# Substitutions in a minibinder for a Desulfobacteraceae nucleotidyltransferase

The starting design is a 66-residue minibinder that rests its first strand, the following loop and its helix against a nucleotidyltransferase from unclassified Desulfobacteraceae. All structures and binding outcomes here are computed, not measured.

Target sequence: MKRFLQKNREKILQLAYKHGASDVRVFDNPNPDHQNQIGFLVNLDQGRTLLDQGGLLMDLQELLNCEVYVFTEKGLKDDYRKRILKQAVVL

Starting design: MKKTKLTDPDGDLSADIIREDDGTVTIEIYDKNGNVVKRQTYNSDKPDDREYLFQAAAMMEALLAQ

In silico complex, binder last:
């Protein structure tokens, strides 16, 4: 887990809670064609929508000043699911 | 060029929000096979793409409700 993620851990978790996201995990380079990216893997509370997921994405990009992706496990493509789940670290 | 990606939680649709250097923003929505099912382009004087990401989310939800 990158050092700046540790510095922002409480703020990241507060943003996740704001949007109904829990079980926050992080992983690097969610898209191998792009660099300097952070992936967040979350569980969304029942009733939360793409607006919540998108809002969390944008809040995290603003906080961290880098490209951010937000996924649920079901939203991960089968090609990458095992690798990402193995790499992902609980925040 | 700057690209943001939003994937629906069930993986049925995904969207790219693409900002070009000239300030145009394109939303492209793909089905699970990679086919573009919707595309819209906007001119923007804002540096932040939050509104376009919310627009893309709304477009995806409308398509999923069909």
């Amino acid at each position: 887990m990158k050092r700046f993620l540790q510095k922002n851990r409480e703020k990241i978790l507060q943003l996740a809670y704001k949007h109904g996201a829990s079980d926050v995990r992080v992983f690097d380079n969610p898209n191998p064609d792009h660099q300097n990216q952070i992936g967040f893997l979350v569980n969304l509370d029942q009733g939360r929508t793409l607006l919540d997921q998108g809002g969390l994405l944008m809040d995290l990009q603003e906080l961290l000043n880098c490209e951010v992706y937000v996924f649920t496990e079901k939203g991960l493509k089968d090609d990458y699911r095992k690798r990402i789940l193995k790499q992902a670290v609980v925040l | 060029m700057k690209k943001t990606k939003l994937t629906d939680p069930d993986g049925d649709l995904s969207a790219d929000i693409i900002r070009e250097d000239d300030g145009t923003v394109t939303i492209e929505i793909y089905d699970k096979n990679g086919n573009v099912v919707k595309r819209q382009t906007y001119n923007s004087d804002k540096p932040d793409d939050r509104e376009y990401l919310f627009q893309a989310a709304a477009m995806m939800e409308a398509l999923l409700a069909q």

The binder's helix lies along a target helix. Binder L53, F54, A57 and M60 cover a nonpolar patch formed by target L50, L51, G54, G55 and M58. At one end, binder R50 forms salt bridges with target D59 and E62; at the other, binder E61 hydrogen-bonds to the backbone of target L50. The binder's strand, from T4 to T7, meets target L50, Q53, L57, Y69, F71 and G75. In the loop, the backbone of binder P9 hydrogen-bonds to target T72 and G75, and binder D10 pairs with target K74. All substitutions below are in the binder.

1. The binder with P9N and F54W should bind less avidly than the starting design, which remains the current lead. In the lead, P9 touches target L50, and F54 rests on target L51 and G55. The variant cannot be placed reliably on the target. A looser loop or an oversized ring could be responsible, but neither is tested alone.

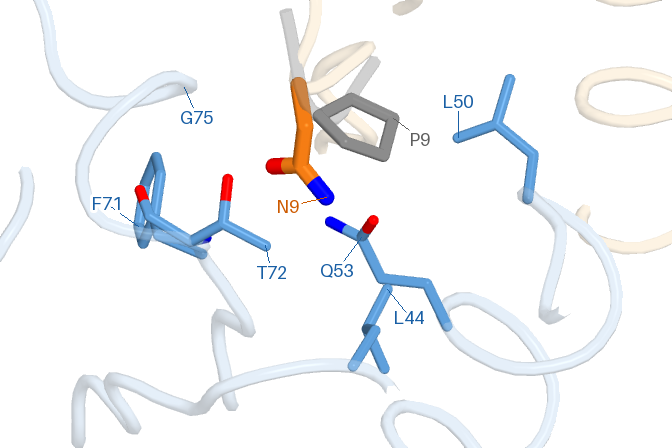
P9N overlaid on the earlier design's pose near target L44, L50, Q53, F71, T72 and G75, with the old side chain gray, the new one orange and target residues blue. In every panel, a dashed line is a polar contact in that particular model; a bond that most other predictions lack is treated as absent in the text.

2. L53E seems to hurt predicted binding severely. Binder L53 covers target G54 and M58, and with glutamate there no dependable pose emerges. The likely cost is burying a charge against a nonpolar surface.

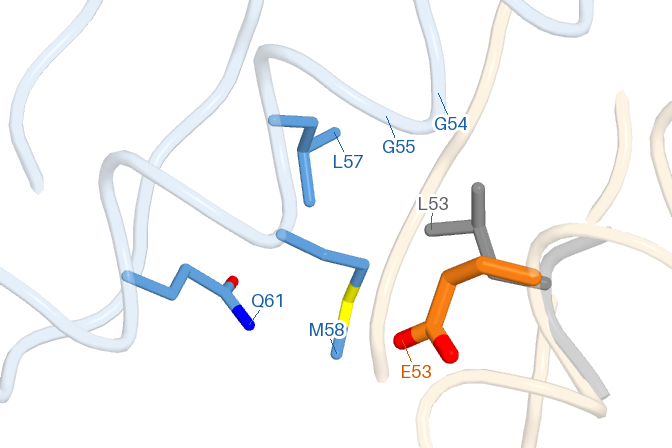
L53E overlaid on the earlier design's pose, beside target G54, G55, L57, M58 and Q61.

3. Given T4V and F54M, the variant is expected to roughly equal the current lead in binding, and it is not kept. Valine touches target L57 as the similarly shaped threonine does. Methionine trades the ring's contacts with target L51 and G55 for target G54, suggesting that binder position 54 need not be aromatic.

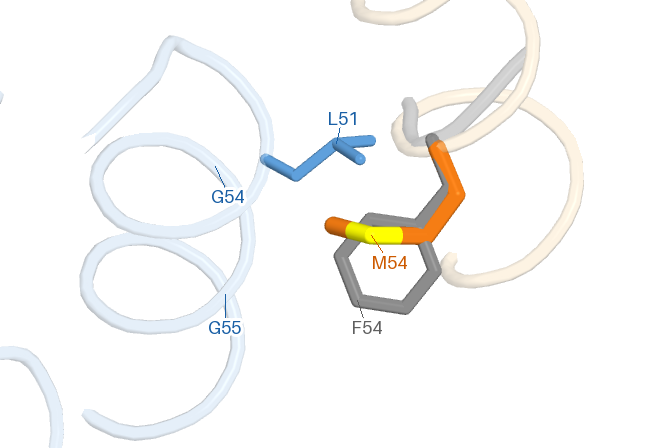
F54M beside target L51, G54 and G55.

4. The binder with L6F should bind less avidly than the current lead. Binder L6 sits against target L50 and Q53, whereas the variant has no reliable placement. A broad, rigid ring may fit poorly where the strand meets the target helix.

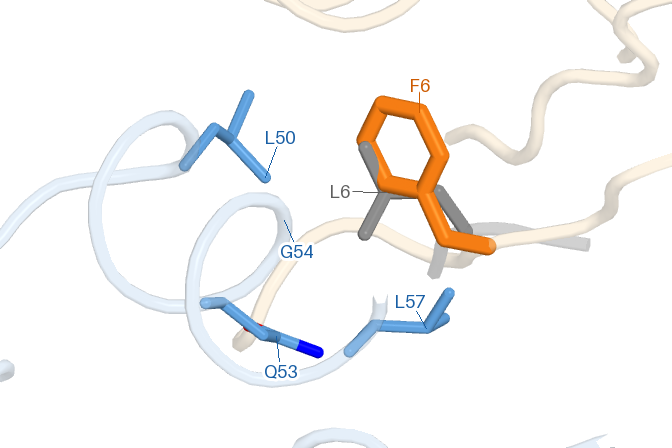
L6F beside target L50, Q53, G54 and L57.

5. L53V seems to help predicted binding, and this variant becomes the current lead. Valine keeps leucine's contacts with target G54 and M58, so the partners alone do not explain the gain. Because glycine leaves the target backbone exposed, a shorter nonpolar side chain may let the helices sit together more comfortably.

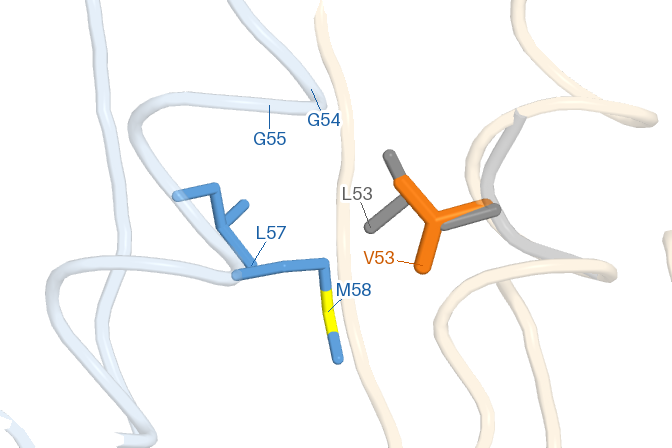
L53V beside target G54, G55, L57 and M58.

6. Given N35D and Q40R, binding is expected to stay about level with the current lead, which is retained. Neither the loop position nor the fourth-strand position makes lasting contact with the target before or after, which probably explains why the altered charges matter little.

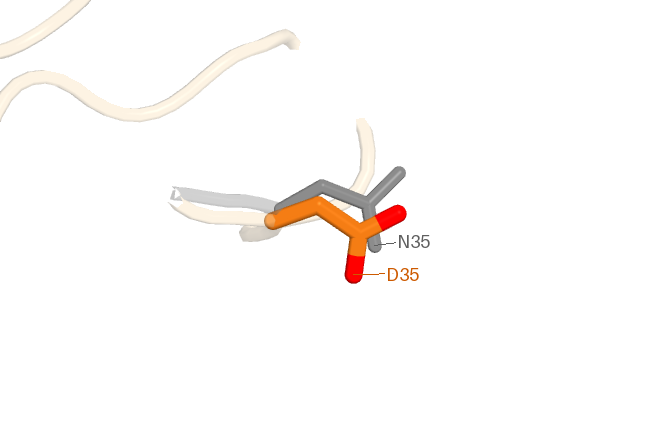
N35D, with no target residue near enough to draw.

7. The binder with D10Y and A57I should bind far less avidly than the current lead. In the lead, D10 pairs with target K74 and A57 tucks against target L50 and L51; the variant's position is uncertain. Tyrosine cannot form the salt bridge and isoleucine may crowd the leucines, so either or both could be at fault.

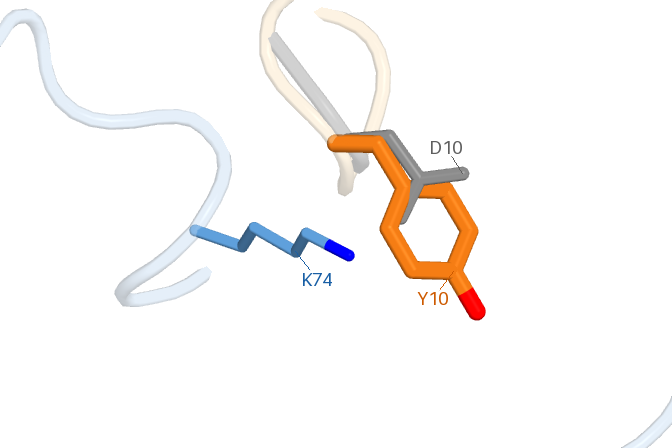
D10Y overlaid on the earlier design's pose, near target K74.

8. M60G seems to hurt predicted binding. Methionine lies against target L50, which glycine hardly reaches. Elsewhere, binder L6 loses target Q53, while binder T7 and the P9 backbone lose target G75. New interactions, from binder K2, T7 and P9 to target E67, Q53 and T49 respectively, apparently do not compensate. Glycine may also make the binder's helix less stable.

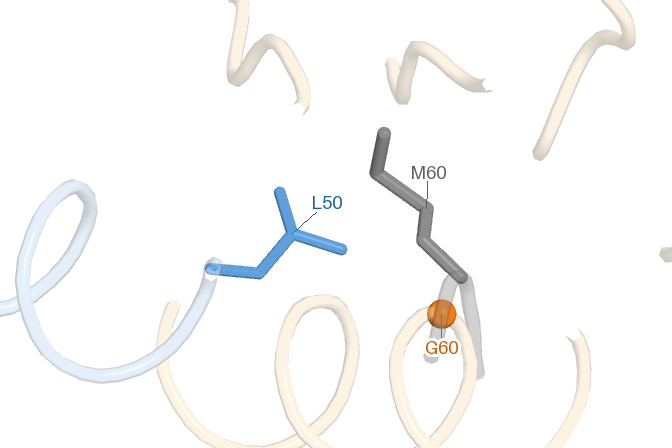
M60G beside target L50.

9. Given L6I, the variant is expected to fall short of the current lead in binding. Leucine contacts target L50 and Q53, but isoleucine only grazes target G54 and L57. The two are the same size, so branching next to the backbone is a plausible cause.

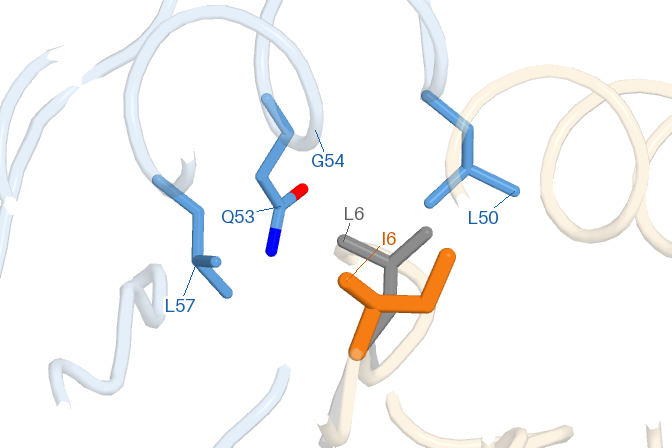
L6I beside target L50, Q53, G54 and L57.

10. The binder with T7V and P9A should bind more avidly than the current lead, and both substitutions carry forward. V7 retains the backbone hydrogen bond to target Q53 and the contacts with target F71 and G75. A9 keeps its backbone bonds to target T72 and G75 but gives up the lead's proline contacts with target L44 and L50. Binder E61 gains target T49, while binder L6 loses target L50 and Q53. Valine may suit the nonpolar ring of target F71, or alanine may relax the loop; their contributions cannot be separated.

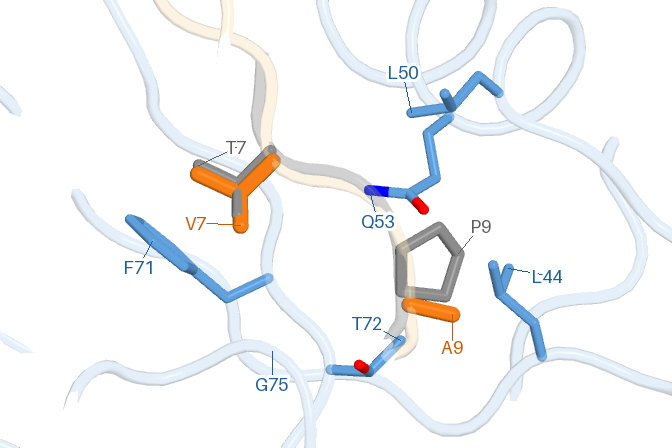
P9A and T7V beside target L44, L50, Q53, F71, T72 and G75.

11. D10E with A58E seems to help predicted binding, and the pair joins the current lead. E10 preserves the salt bridge to target K74, though not aspartate's close packing against it. Binder position 58 only brushes target L51 as either residue. Glutamate's longer reach might improve the charge pairing, but the contacts neither explain the gain nor assign it to one substitution.

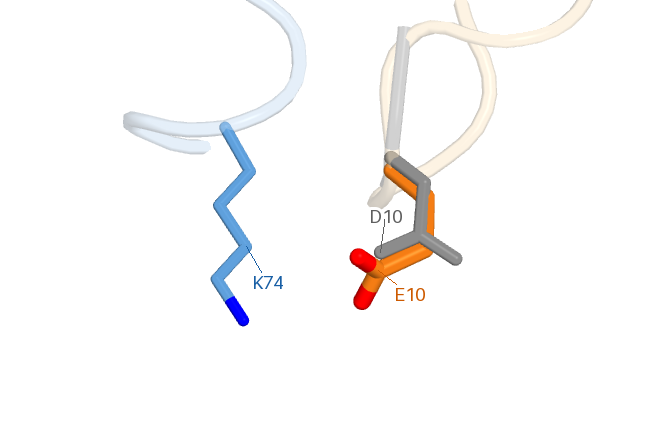
D10E beside target K74.

12. Given D49A and R50A, the variant is expected to fall far short of the current lead in binding. Binder position 49 stays at the fringe of target M58. A50 still touches that methionine but loses arginine's salt bridges to target D59 and E62, and binder F54 loses target L51. The missing charge pairs are the likeliest cause, although R50A is not tested alone.

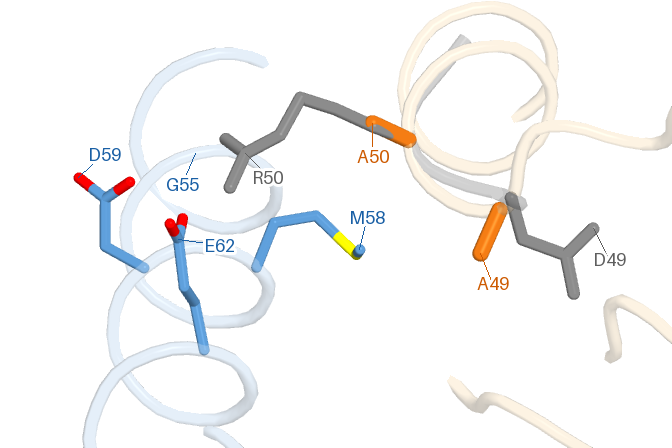
R50A and D49A beside target G55, M58, D59 and E62.

13. The binder with F54D should bind about as avidly as the current lead, so F54 stays. Aspartate keeps the contact with target L51 and loses target G55. Tolerance of a charge here, unlike at binder position 53, suggests a site more open to solvent.

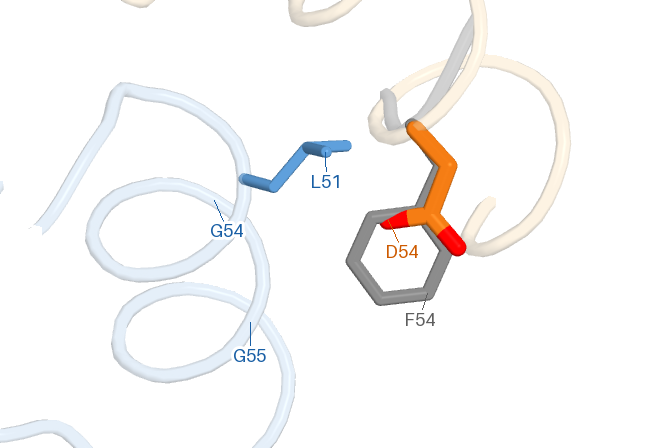
F54D beside target L51, G54 and G55.

14. K5Q with E61Y seems to hurt predicted binding severely. Q5 still meets target Y69, and Y61 keeps glutamate's contacts with target T49 and L50, including the hydrogen bond to the latter's backbone. The contacts therefore leave the loss unexplained. One possibility is that a carboxylate better suits the start of the target helix, where backbone amides are exposed, but K5Q may also contribute.

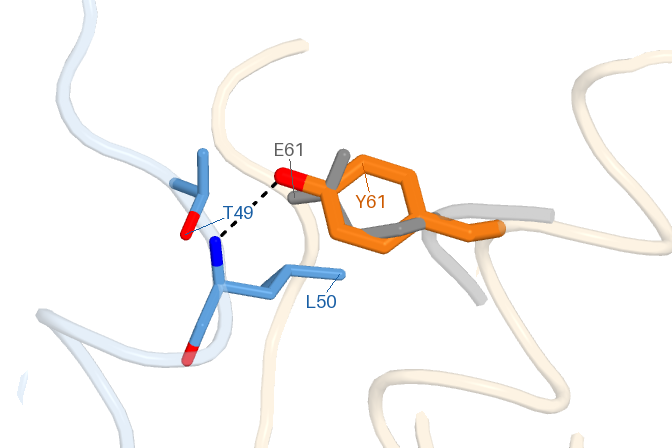
E61Y beside target T49 and L50.

15. Given V53I and E61F, binding is expected to fall well below that of the current lead. In the lead, V53 meets target G54 and M58, and E61 meets target T49 and L50; the variant yields no trustworthy pose. Phenylalanine's side chain cannot hydrogen-bond to the target backbone, and isoleucine adds bulk where valine outperforms leucine. Either could matter.

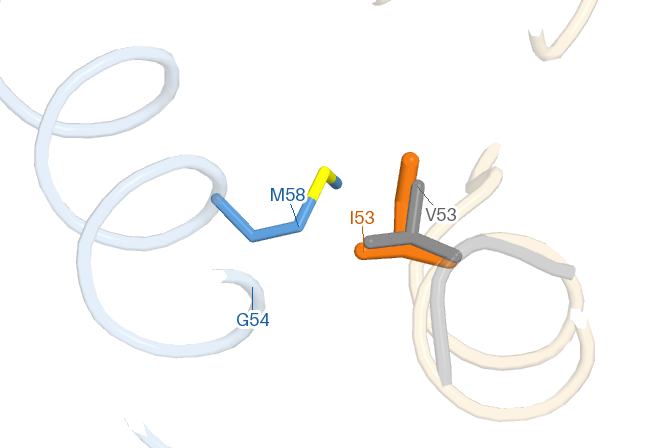
V53I beside target G54 and M58.

16. K32E seems not to matter for predicted binding and is not kept. This loop position has no persistent contact with the target as lysine or glutamate, consistent with its tolerance of a reversed charge.

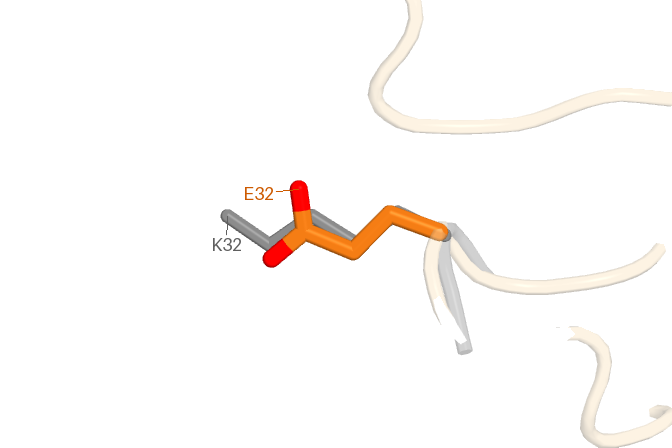
K32E, with no target residue near enough to draw.

17. The binder with L6W and R50M should bind far less avidly than the current lead. There, L6 only skims target G54 and L57, while R50 rests on target M58 and pairs with target D59 and E62. The variant cannot be placed with confidence. Methionine lacks the charge for those salt bridges, and tryptophan may be too large for the strand site.

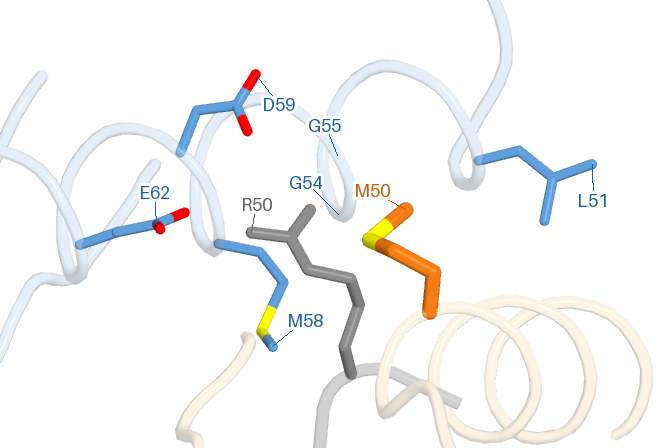
R50M beside target L51, G54, G55, M58, D59 and E62.

18. Given L6F and F54Y, the variant is expected to fall far short of the current lead in binding. F6 replaces leucine's glancing contacts with packing against target L50, Q53 and G54. Y54 keeps target L51 and G55, while binder E61 loses target T49. L6F alone is also unfavorable in variant 4, so its ring may displace the binder despite the added contact, though F54Y could share the cost.

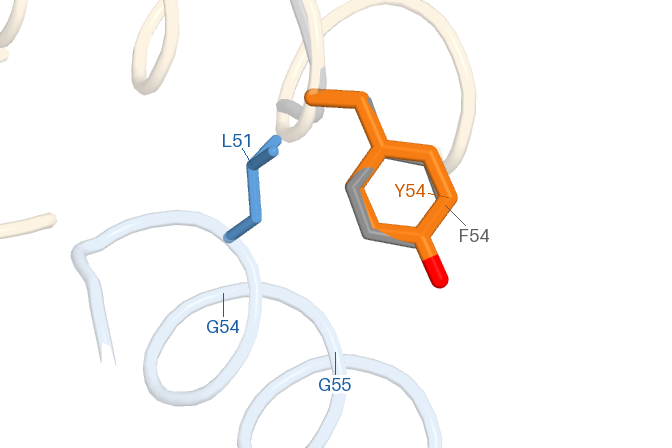
F54Y beside target L51, G54 and G55.

The best design overall is variant 11, which carries T7V, P9A, D10E, L53V and A58E. It is predicted to bind far better than the starting design, with a confidently modelled interface.

Final design: MKKTKLVDAEGDLSADIIREDDGTVTIEIYDKNGNVVKRQTYNSDKPDDREYVFQAAEMMEALLAQ

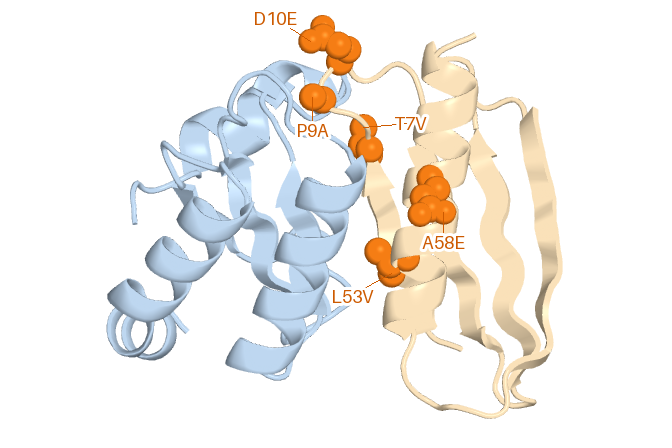
The final complex, with the target pale blue, the binder pale orange and side chains that differ from the start as orange spheres.

Against this target, the predictions favor a compact nonpolar center on the binder's helix: valine at position 53 over target G54 and M58, and methionine rather than glycine at 60 against target L50. Alanine at 57 is probably best left small. Around that center they favor R50 facing target D59 and E62, an acidic residue at 10 facing target K74, and E61 at the backbone of target L50, although the evidence for these and for A57 comes from paired substitutions. Along the binder's strand and loop they favor leucine at 6, and V7 together with A9, with their backbone hydrogen bonds intact.

They disfavor glutamate at binder position 53, isoleucine or aromatic rings at 6, and variants that remove R50 or put a ring at 10 or 61. Position 54 tolerates methionine or aspartate, while larger rings there appear only in unfavorable pairs. The substitutions at 32, 35 and 40, away from the interface, make little predicted difference.